The target is a serine acetyltransferase domain protein from Leptospira interrogans.

Target sequence: MYFRKNIIIHPRSTIGYKAEIDDGVIVNIGTQIDHHCKIEKAVTIDPGVTLAGNVLIENFCTIHTRAVIINRIKIGSNSIIGAGTVIIRDVEPNSKVVGVPGKKLRRLFNKLMRSLI

Starting antibody Fv, numbered sequentially along each chain: VH: EVQLQESGPSLVKPSQTLSLTCSVTGDSITNDYWSWIRKFPGNKLEYMGYISTSGSAIYHPSLKSRISITRDTSKNQHYLQLSSVTTEDTATYYCANYRGRYWGEGTLVTVSA VL: DIVLTQSPATLSVTPGDSVSLSCRASQSILMNLHWYQQKSHESPRLLIKYASDRLSGIPSRFSGSGSGTDFTLSINSVETEDFGMYFCQQSNTNIRTFGGGTKLEIK

Folding the sequences together gives this model.
Amino acid sequence: MYFRKNIIIHPRSTIGYKAEIDDGVIVNIGTQIDHHCKIEKAVTIDPGVTLAGNVLIENFCTIHTRAVIINRIKIGSNSIIGAGTVIIRDVEPNSKVVGVPGKKLRRLFNKLMRSLI
Amino acid sequence: EVQLQESGPSLVKPSQTLSLTCSVTGDSITNDYWSWIRKFPGNKLEYMGYISTSGSAIYHPSLKSRISITRDTSKNQHYLQLSSVTTEDTATYYCANYRGRYWGEGTLVTVSA
Amino acid sequence: DIVLTQSPATLSVTPGDSVSLSCRASQSILMNLHWYQQKSHESPRLLIKYASDRLSGIPSRFSGSGSGTDFTLSINSVETEDFGMYFCQQSNTNIRTFGGGTKLEIK
Repeated sequence: MYFRKNIIIHPRSTIGYKAEIDDGVIVNIGTQIDHHCKIEKAVTIDPGVTLAGNVLIENFCTIHTRAVIINRIKIGSNSIIGAGTVIIRDVEPNSKVVGVPGKKLRRLFNKLMRSLI
Repeated sequence: EVQLQESGPSLVKPSQTLSLTCSVTGDSITNDYWSWIRKFPGNKLEYMGYISTSGSAIYHPSLKSRISITRDTSKNQHYLQLSSVTTEDTATYYCANYRGRYWGEGTLVTVSA
Repeated sequence: DIVLTQSPATLSVTPGDSVSLSCRASQSILMNLHWYQQKSHESPRLLIKYASDRLSGIPSRFSGSGSGTDFTLSINSVETEDFGMYFCQQSNTNIRTFGGGTKLEIK
């Protein structure tokens, strides 16, 4: 388990074996980060998120409340995962993803995502 | 500490398949993403592709028709195969982890008749 | 398809000089730019990640700056061990790309 400077981890969060958490990461209340996850710079993880093992979250992502990410998934940099989303495949950089299972949003998203962000 | 070492033939004939092995010590290869990068004469670096923690591979589009990256988790090794090589494939080949913290020493592969 | 253009191609300096190496991206890559050093007969070594974050063990004379399309690696008071190649590399896409490199050589 590795910690870097300027990391905030709120109560009831769990950090798994050999998880790596980089600078500027915020882990909000009740979030579970399983073994070998790698959380890159300035990622914000909202309350109640579950990351399975070997998840890589690239820099500047926002993972909203109660999202679930299955094992061995990569979330590409600067992506937004909407509240309650279930991610079952890799997410490309600069994506906005919502739903169960997670689906990438387009221009139409602006009206929908305002309540999820 | 994680250490990587490339191995394989240093001379390959045109039209043959270049095959390289990366041996990893210090962690299980199922716990990271592993890349192949090559450096051409003239100091140009090319990112060839990577293999994910799930065993899925992603390739540079220009190489997709002739590249394969695979692994053997029991040997803690991953492999590069590049088919139908030409002299333009002469390069030093490196394995590295996806985030670039750990690199092998590199191996020069010359493609020559 | 993100092209990184490094300049100058060669930089000749005397130890003690301060230098700046440029990397320009063909489109915005936010802060997804990393700097590597490669000395003769060695593997690339990661110096700076995410434009400005120096890795542990890298001397403080190395610093990075920039965002979007324009990035700079600065070396304050070059030392003899600093001569070699410097590459920028972007991670805004899954298949990364490298710049053409800047050779730092003794004058």

All structures and binding changes here are a computational model's predictions, and none has been measured.

Round 1 tries VH Tyr98Trp in CDR-H3, where the tyrosine rests against the target's Leu56 and Lys74. The edit is predicted to be very harmful. The model cannot place the variant with confidence, so there are no new contacts to read. Possibly the larger indole does not fit the space that holds a tyrosine. The starting design remains the incumbent, the best design so far.

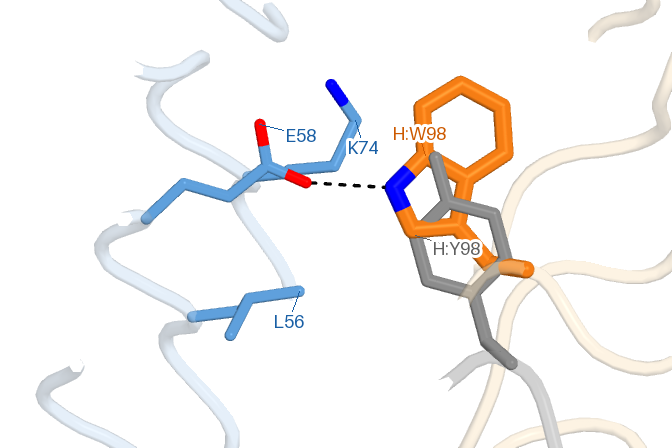
VH Tyr98Trp beside target Leu56, Glu58 and Lys74, with the old side chain in gray, the new one in orange and target residues in blue. Throughout, dashed lines are the polar contacts of just the one model drawn; a bond that most other predictions lack is treated as absent in the text.

Round 2 is VH Asp32Pro, at a CDR-H1 position that only grazes the target's Lys38. The variant ranks lower than the incumbent, and its binding geometry is uncertain. Proline restricts the backbone and removes an amide hydrogen, which could disturb a loop whose neighboring residues hydrogen-bond to the target.

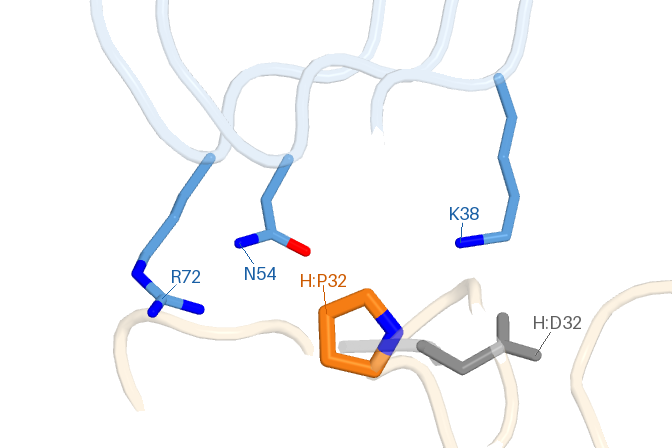
VH Asp32Pro laid onto the earlier design's pose, with target Lys38, Asn54 and Arg72.

In round 3, VL Asn32Phe replaces a CDR-L1 asparagine that hydrogen-bonds to the target's Asn59 and Ser77. The predicted effect is strongly negative. No reliable pose emerges, but a phenyl ring cannot supply those hydrogen bonds and is probably too bulky for this polar spot.

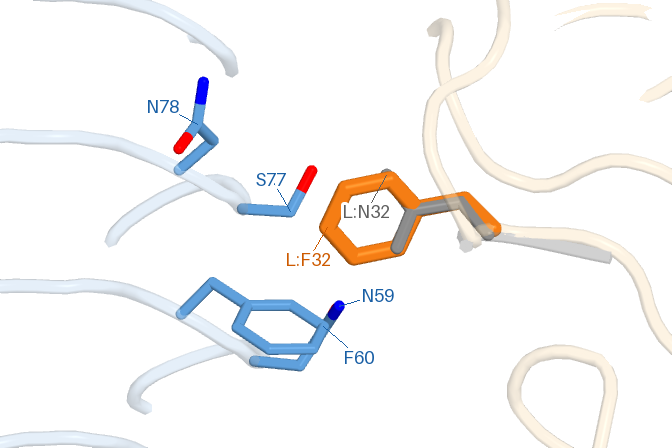
VL Asn32Phe superimposed on the earlier design's pose, with target Asn59, Phe60, Ser77 and Asn78.

Round 4 makes VH Thr30Asp in CDR-H1, where the threonine has a backbone hydrogen bond to the target's Arg72. This is predicted to strengthen binding, and the variant becomes the incumbent. Asp30 keeps that bond and adds a salt bridge to the same arginine, the likely source of the gain. Elsewhere, VH Asp27 pairs with target Lys18, and VH Tyr98 trades its packing against Lys74 for a hydrogen bond to Glu58.

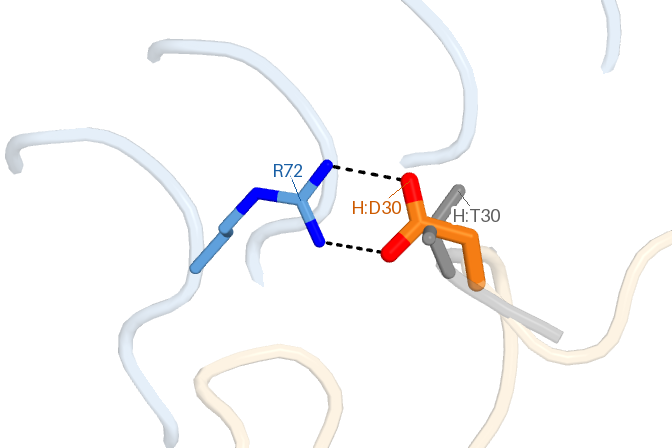
VH Thr30Asp next to target Arg72.

Round 5 tests VH Thr53Ser in CDR-H2, another position with a backbone hydrogen bond to target Arg72. The edit is predicted to be harmless but no help, so Thr53 stays. Serine makes only faint contact with Arg72. The bonds from VH Asp27 to Lys18 and VH Tyr98 to Glu58 disappear, while Tyr98 regains its packing against Lys74 and VL Asn32 bonds to Ser77. These shifts may simply cancel.

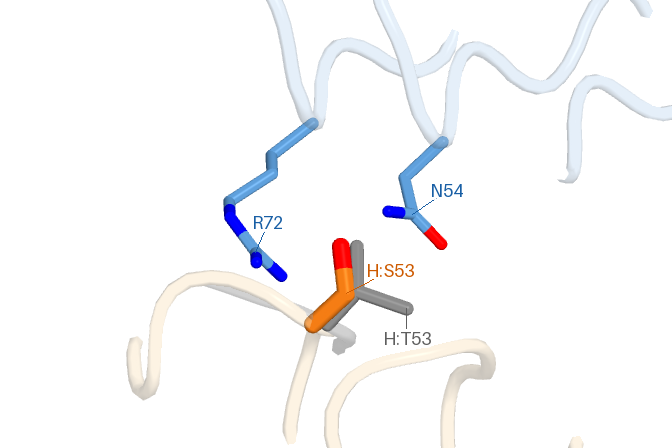
VH Thr53Ser with target Asn54 and Arg72.

Round 6 puts a longer side chain at that same Arg72 contact with VH Thr53Gln. It ranks about level with the incumbent and is not kept. Glutamine lies against target Asn54 and Arg72 and hydrogen-bonds to the Asn54 backbone. VH Tyr33 gains bonds to the target's backbone, but VH Tyr98 loses Leu56 and Glu58, and the Asp27 salt bridge goes again. Position 53 seems to accept neutral polar residues of different lengths.

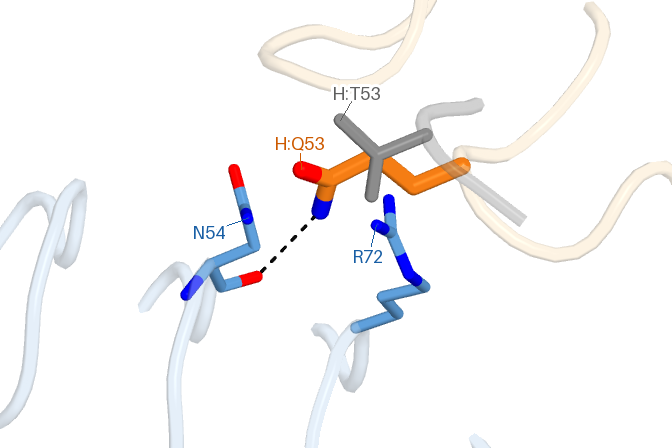
VH Thr53Gln with target Asn54 and Arg72.

Round 7, VH Asp30Gly, removes the side chain from the residue that holds target Arg72 by a salt bridge and a backbone hydrogen bond. Binding is predicted to weaken. Glycine loses both interactions and merely brushes target Asn54. The missing charge is the simplest explanation, though a more flexible loop could add to the cost.

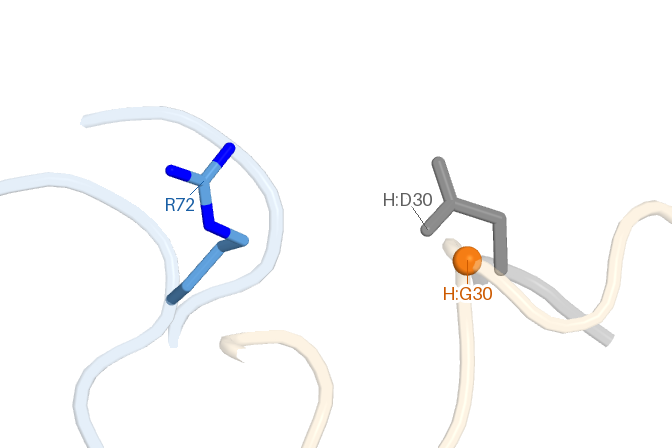
VH Asp30Gly next to target Arg72.

Round 8 tries VH Asn31Arg. In the incumbent, this CDR-H1 asparagine sits against target His36, hydrogen-bonds to Asn54 and makes a backbone hydrogen bond to Lys38. The predicted effect is negative. Arginine touches His36 and Asn54 but makes neither hydrogen bond, and new bonds from VH Tyr33 and Thr53 to the target's backbone do not compensate. A long cation probably suits a site near Lys38 and Arg72 less well than a short amide does.

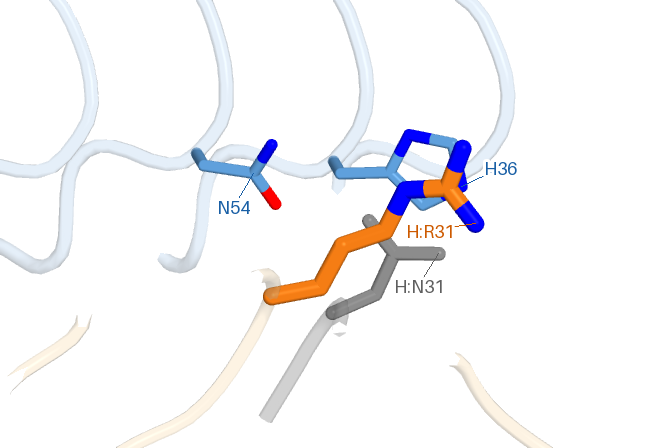
VH Asn31Arg with target His36 and Asn54.

Round 9 is VL Met31Phe, at a CDR-L1 residue that leans on the target's Phe60. Predicted binding is essentially unchanged, and methionine is retained. The new ring meets the same Phe60, which suggests that either hydrophobic side chain can cover it and that aromaticity adds little.

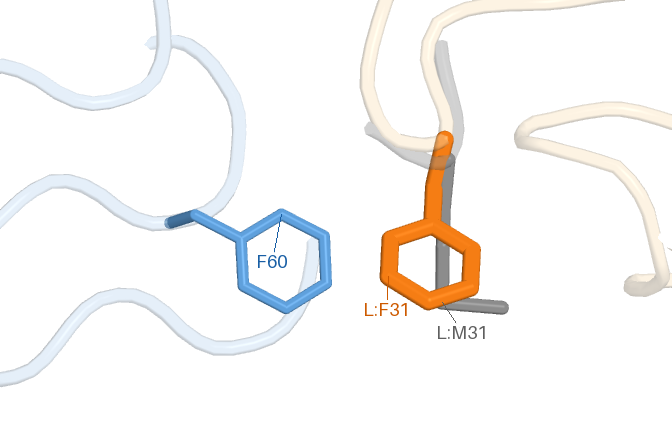
VL Met31Phe beside target Phe60.

In round 10, VH Tyr50Phe takes the hydroxyl off a CDR-H2 tyrosine that has only marginal contact with target Lys74. The edit is predicted to be harmful. Phenylalanine actually packs against Lys74, so the contacts do not explain the drop. The hydroxyl may offer the lysine a polar partner that a bare ring cannot.

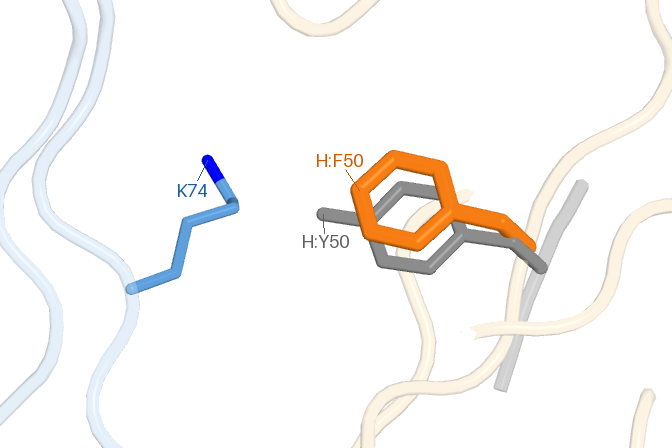
VH Tyr50Phe beside target Lys74.

Round 11 makes the same chemical change in CDR-H1 with VH Tyr33Phe, where the ring lies against target Leu56 and Lys74. This variant ranks higher and takes over as the incumbent, now carrying Asp30 and Phe33. The ring's partners are unchanged, so the reason is a guess. A hydroxyl beside a leucine and the hydrocarbon stem of a lysine may cost more to strip of water than it returns.

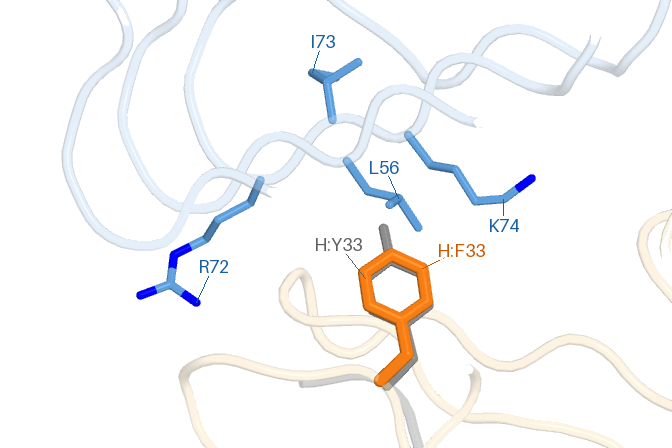
VH Tyr33Phe with target Leu56, Arg72, Ile73 and Lys74.

Round 12 tests VH Ile58Tyr, at a CDR-H2 position with no consistent contact to the target. It is predicted to weaken binding. The tyrosine does reach target Asp90 with a hydrogen bond, which leaves the loss unexplained. A bond at the edge of an interface competes with water and may be worth little.

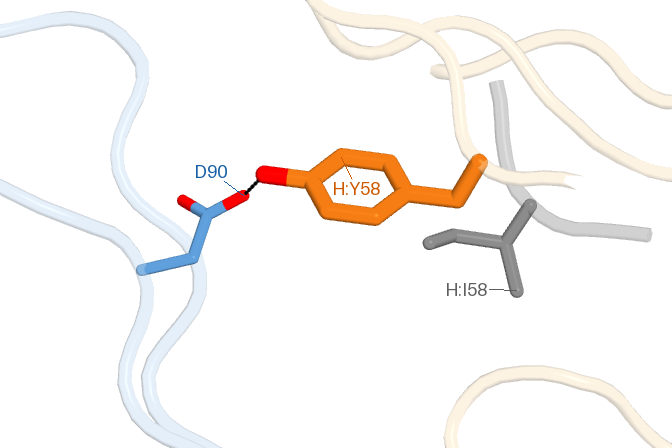
VH Ile58Tyr with target Asp90.

Round 13 lengthens a CDR-L3 side chain with VL Asn94Gln. The asparagine hydrogen-bonds to target Lys74 and rests against Pro93. The variant ranks below the incumbent. Glutamine loses the Lys74 bond and only skims Glu92 and Pro93, and the VH Asp27 salt bridge to Lys18 is also absent. The extra methylene probably carries the amide out of position.

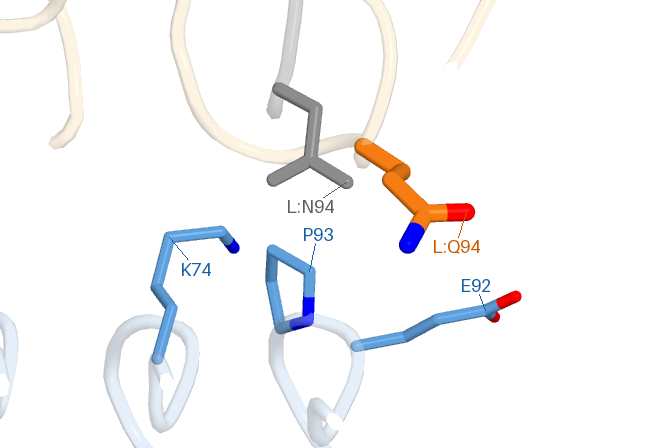
VL Asn94Gln with target Lys74, Glu92 and Pro93.

Round 14 is VL Tyr50Val in CDR-L2, where the tyrosine hydrogen-bonds to target Glu40 and lies against Lys41 and Asn59. The edit is predicted to be helpful and joins the incumbent. Valine gives up the Glu40 bond, keeps Lys41 and Asn59, and adds contact with Phe60. Across the interface, VH Tyr50 and Tyr98 now hydrogen-bond to Lys74, and VH Asn31 settles against Asn54. A compact hydrophobic residue may let the whole Fv seat better. The new VH Tyr50 bond also hints at why its hydroxyl matters in round 10.

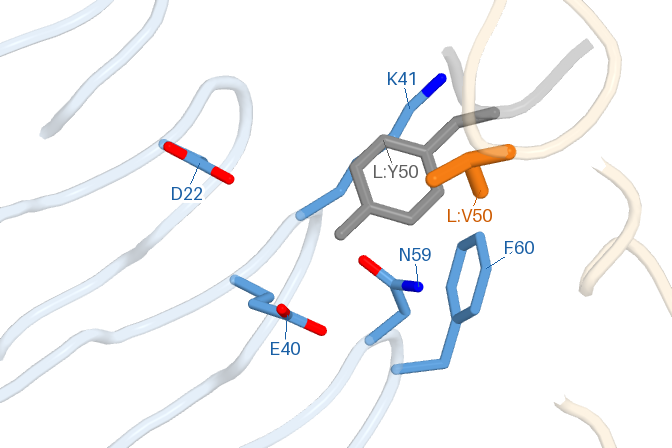
VL Tyr50Val with target Asp22, Glu40, Lys41, Asn59 and Phe60.

Round 15, VH Asp30Thr, restores the starting residue in place of the aspartate that holds Arg72 through its charge and backbone. The predicted effect is negative, so Asp30 stays. Threonine is left in slight contact with target Asn54 and Arg72, while the bonds from VH Asp27 to Lys18 and VH Tyr50 to Lys74 are lost. With both glycine and threonine ranking below aspartate, the negative charge looks like the useful feature.

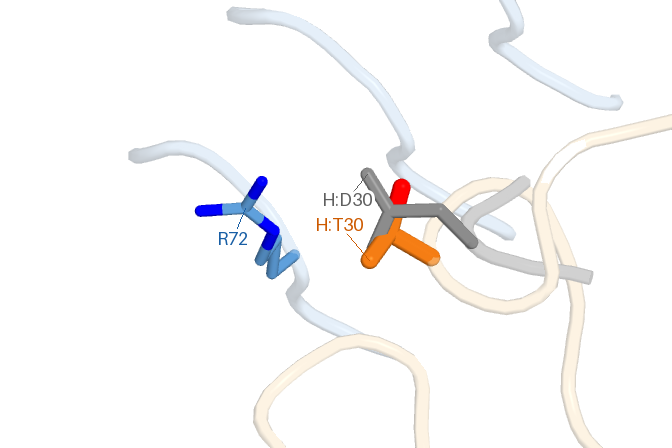
VH Asp30Thr next to target Arg72.

Round 16 tries VL Val50Gln, replacing the valine that nestles against target Lys41, Asn59 and Phe60. Binding is predicted to weaken sharply. Glutamine keeps only the Asn59 contact, and VH Arg99 loses its salt bridge to target Asp22. Tyrosine and valine both offer a nonpolar surface to Lys41, which a flexible amide apparently cannot replace.

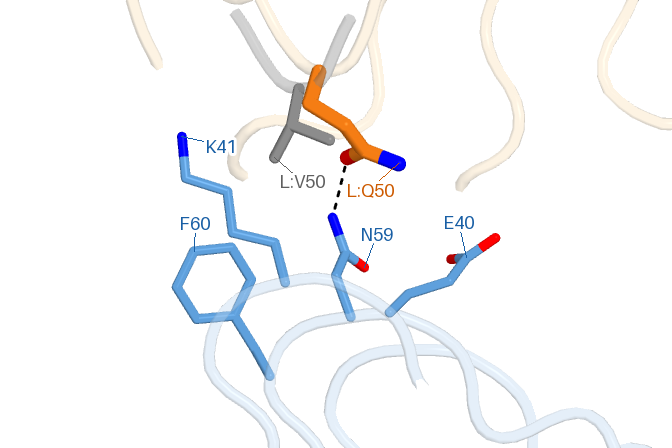
VL Val50Gln with target Glu40, Lys41, Asn59 and Phe60.

Round 17 makes VH Tyr98Glu, where the tyrosine now rests on target Leu56 and hydrogen-bonds to Glu58 and Lys74. The variant ranks lower. Glutamate forms a salt bridge with Lys74, but it also sits close to the like-charged Glu58 and gives up Leu56, while VH Asn31 loses its hold on Asn54. Repulsion and lost packing probably outweigh the new ion pair. Taken with the tryptophan result, this suggests that the site favors tyrosine's particular size and neutral hydroxyl.

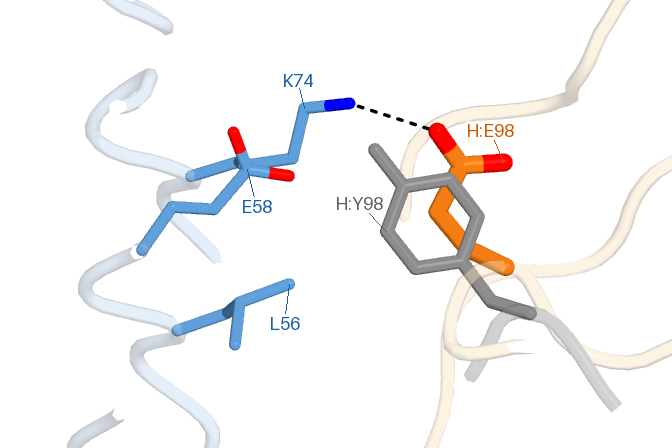
VH Tyr98Glu with target Leu56, Glu58 and Lys74.

The best design overall is the incumbent from round 14, with VH Thr30Asp/Tyr33Phe and VL Tyr50Val. It ranks far above the starting design, and its interface is modelled with confidence.

Final sequence: VH: EVQLQESGPSLVKPSQTLSLTCSVTGDSIDNDFWSWIRKFPGNKLEYMGYISTSGSAIYHPSLKSRISITRDTSKNQHYLQLSSVTTEDTATYYCANYRGRYWGEGTLVTVSA VL: DIVLTQSPATLSVTPGDSVSLSCRASQSILMNLHWYQQKSHESPRLLIKVASDRLSGIPSRFSGSGSGTDFTLSINSVETEDFGMYFCQQSNTNIRTFGGGTKLEIK

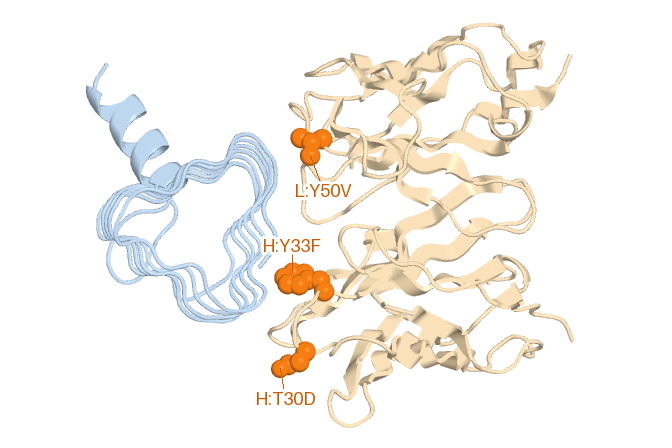
The whole final complex, with the target in pale blue, the binder in pale orange and the side chains that differ from the start as orange spheres.

On the VH side, the predictions favor an acidic residue at position 30 to pair with target Arg72, and a short amide at 31 for His36, Lys38 and Asn54. Target Leu56 and Lys74 are best served by phenylalanine at VH 33 and tyrosine at VH 98, whose hydroxyl can bond to both Glu58 and Lys74. The polar tip of Lys74 also takes hydrogen bonds from VH Tyr50 and VL Asn94, and both residues are worth keeping.

On the VL side, the predictions favor a compact hydrophobic residue at 50 against target Lys41, Asn59 and Phe60, and asparagine at 32 for Ser77. There is more freedom at VL 31, where methionine or phenylalanine covers Phe60, and at VH 53, which accepts threonine, serine or glutamine. The modelled interface also includes salt bridges from VH Arg99 and Arg101 and VL Lys49 to the target's acidic Glu20 and Asp22 patch, and from VL Asp53 to Lys41, though no round edits these residues.

The predictions argue most strongly against extra bulk at VH 98 or VL 32 and against glutamine at VL 50. They also disfavor proline at VH 32, arginine at VH 31, tyrosine at VH 58 and an acid next to target Glu58. A new hydrogen bond or salt bridge is not enough on its own here, and it looks most useful when the side chain also preserves the contacts already in place.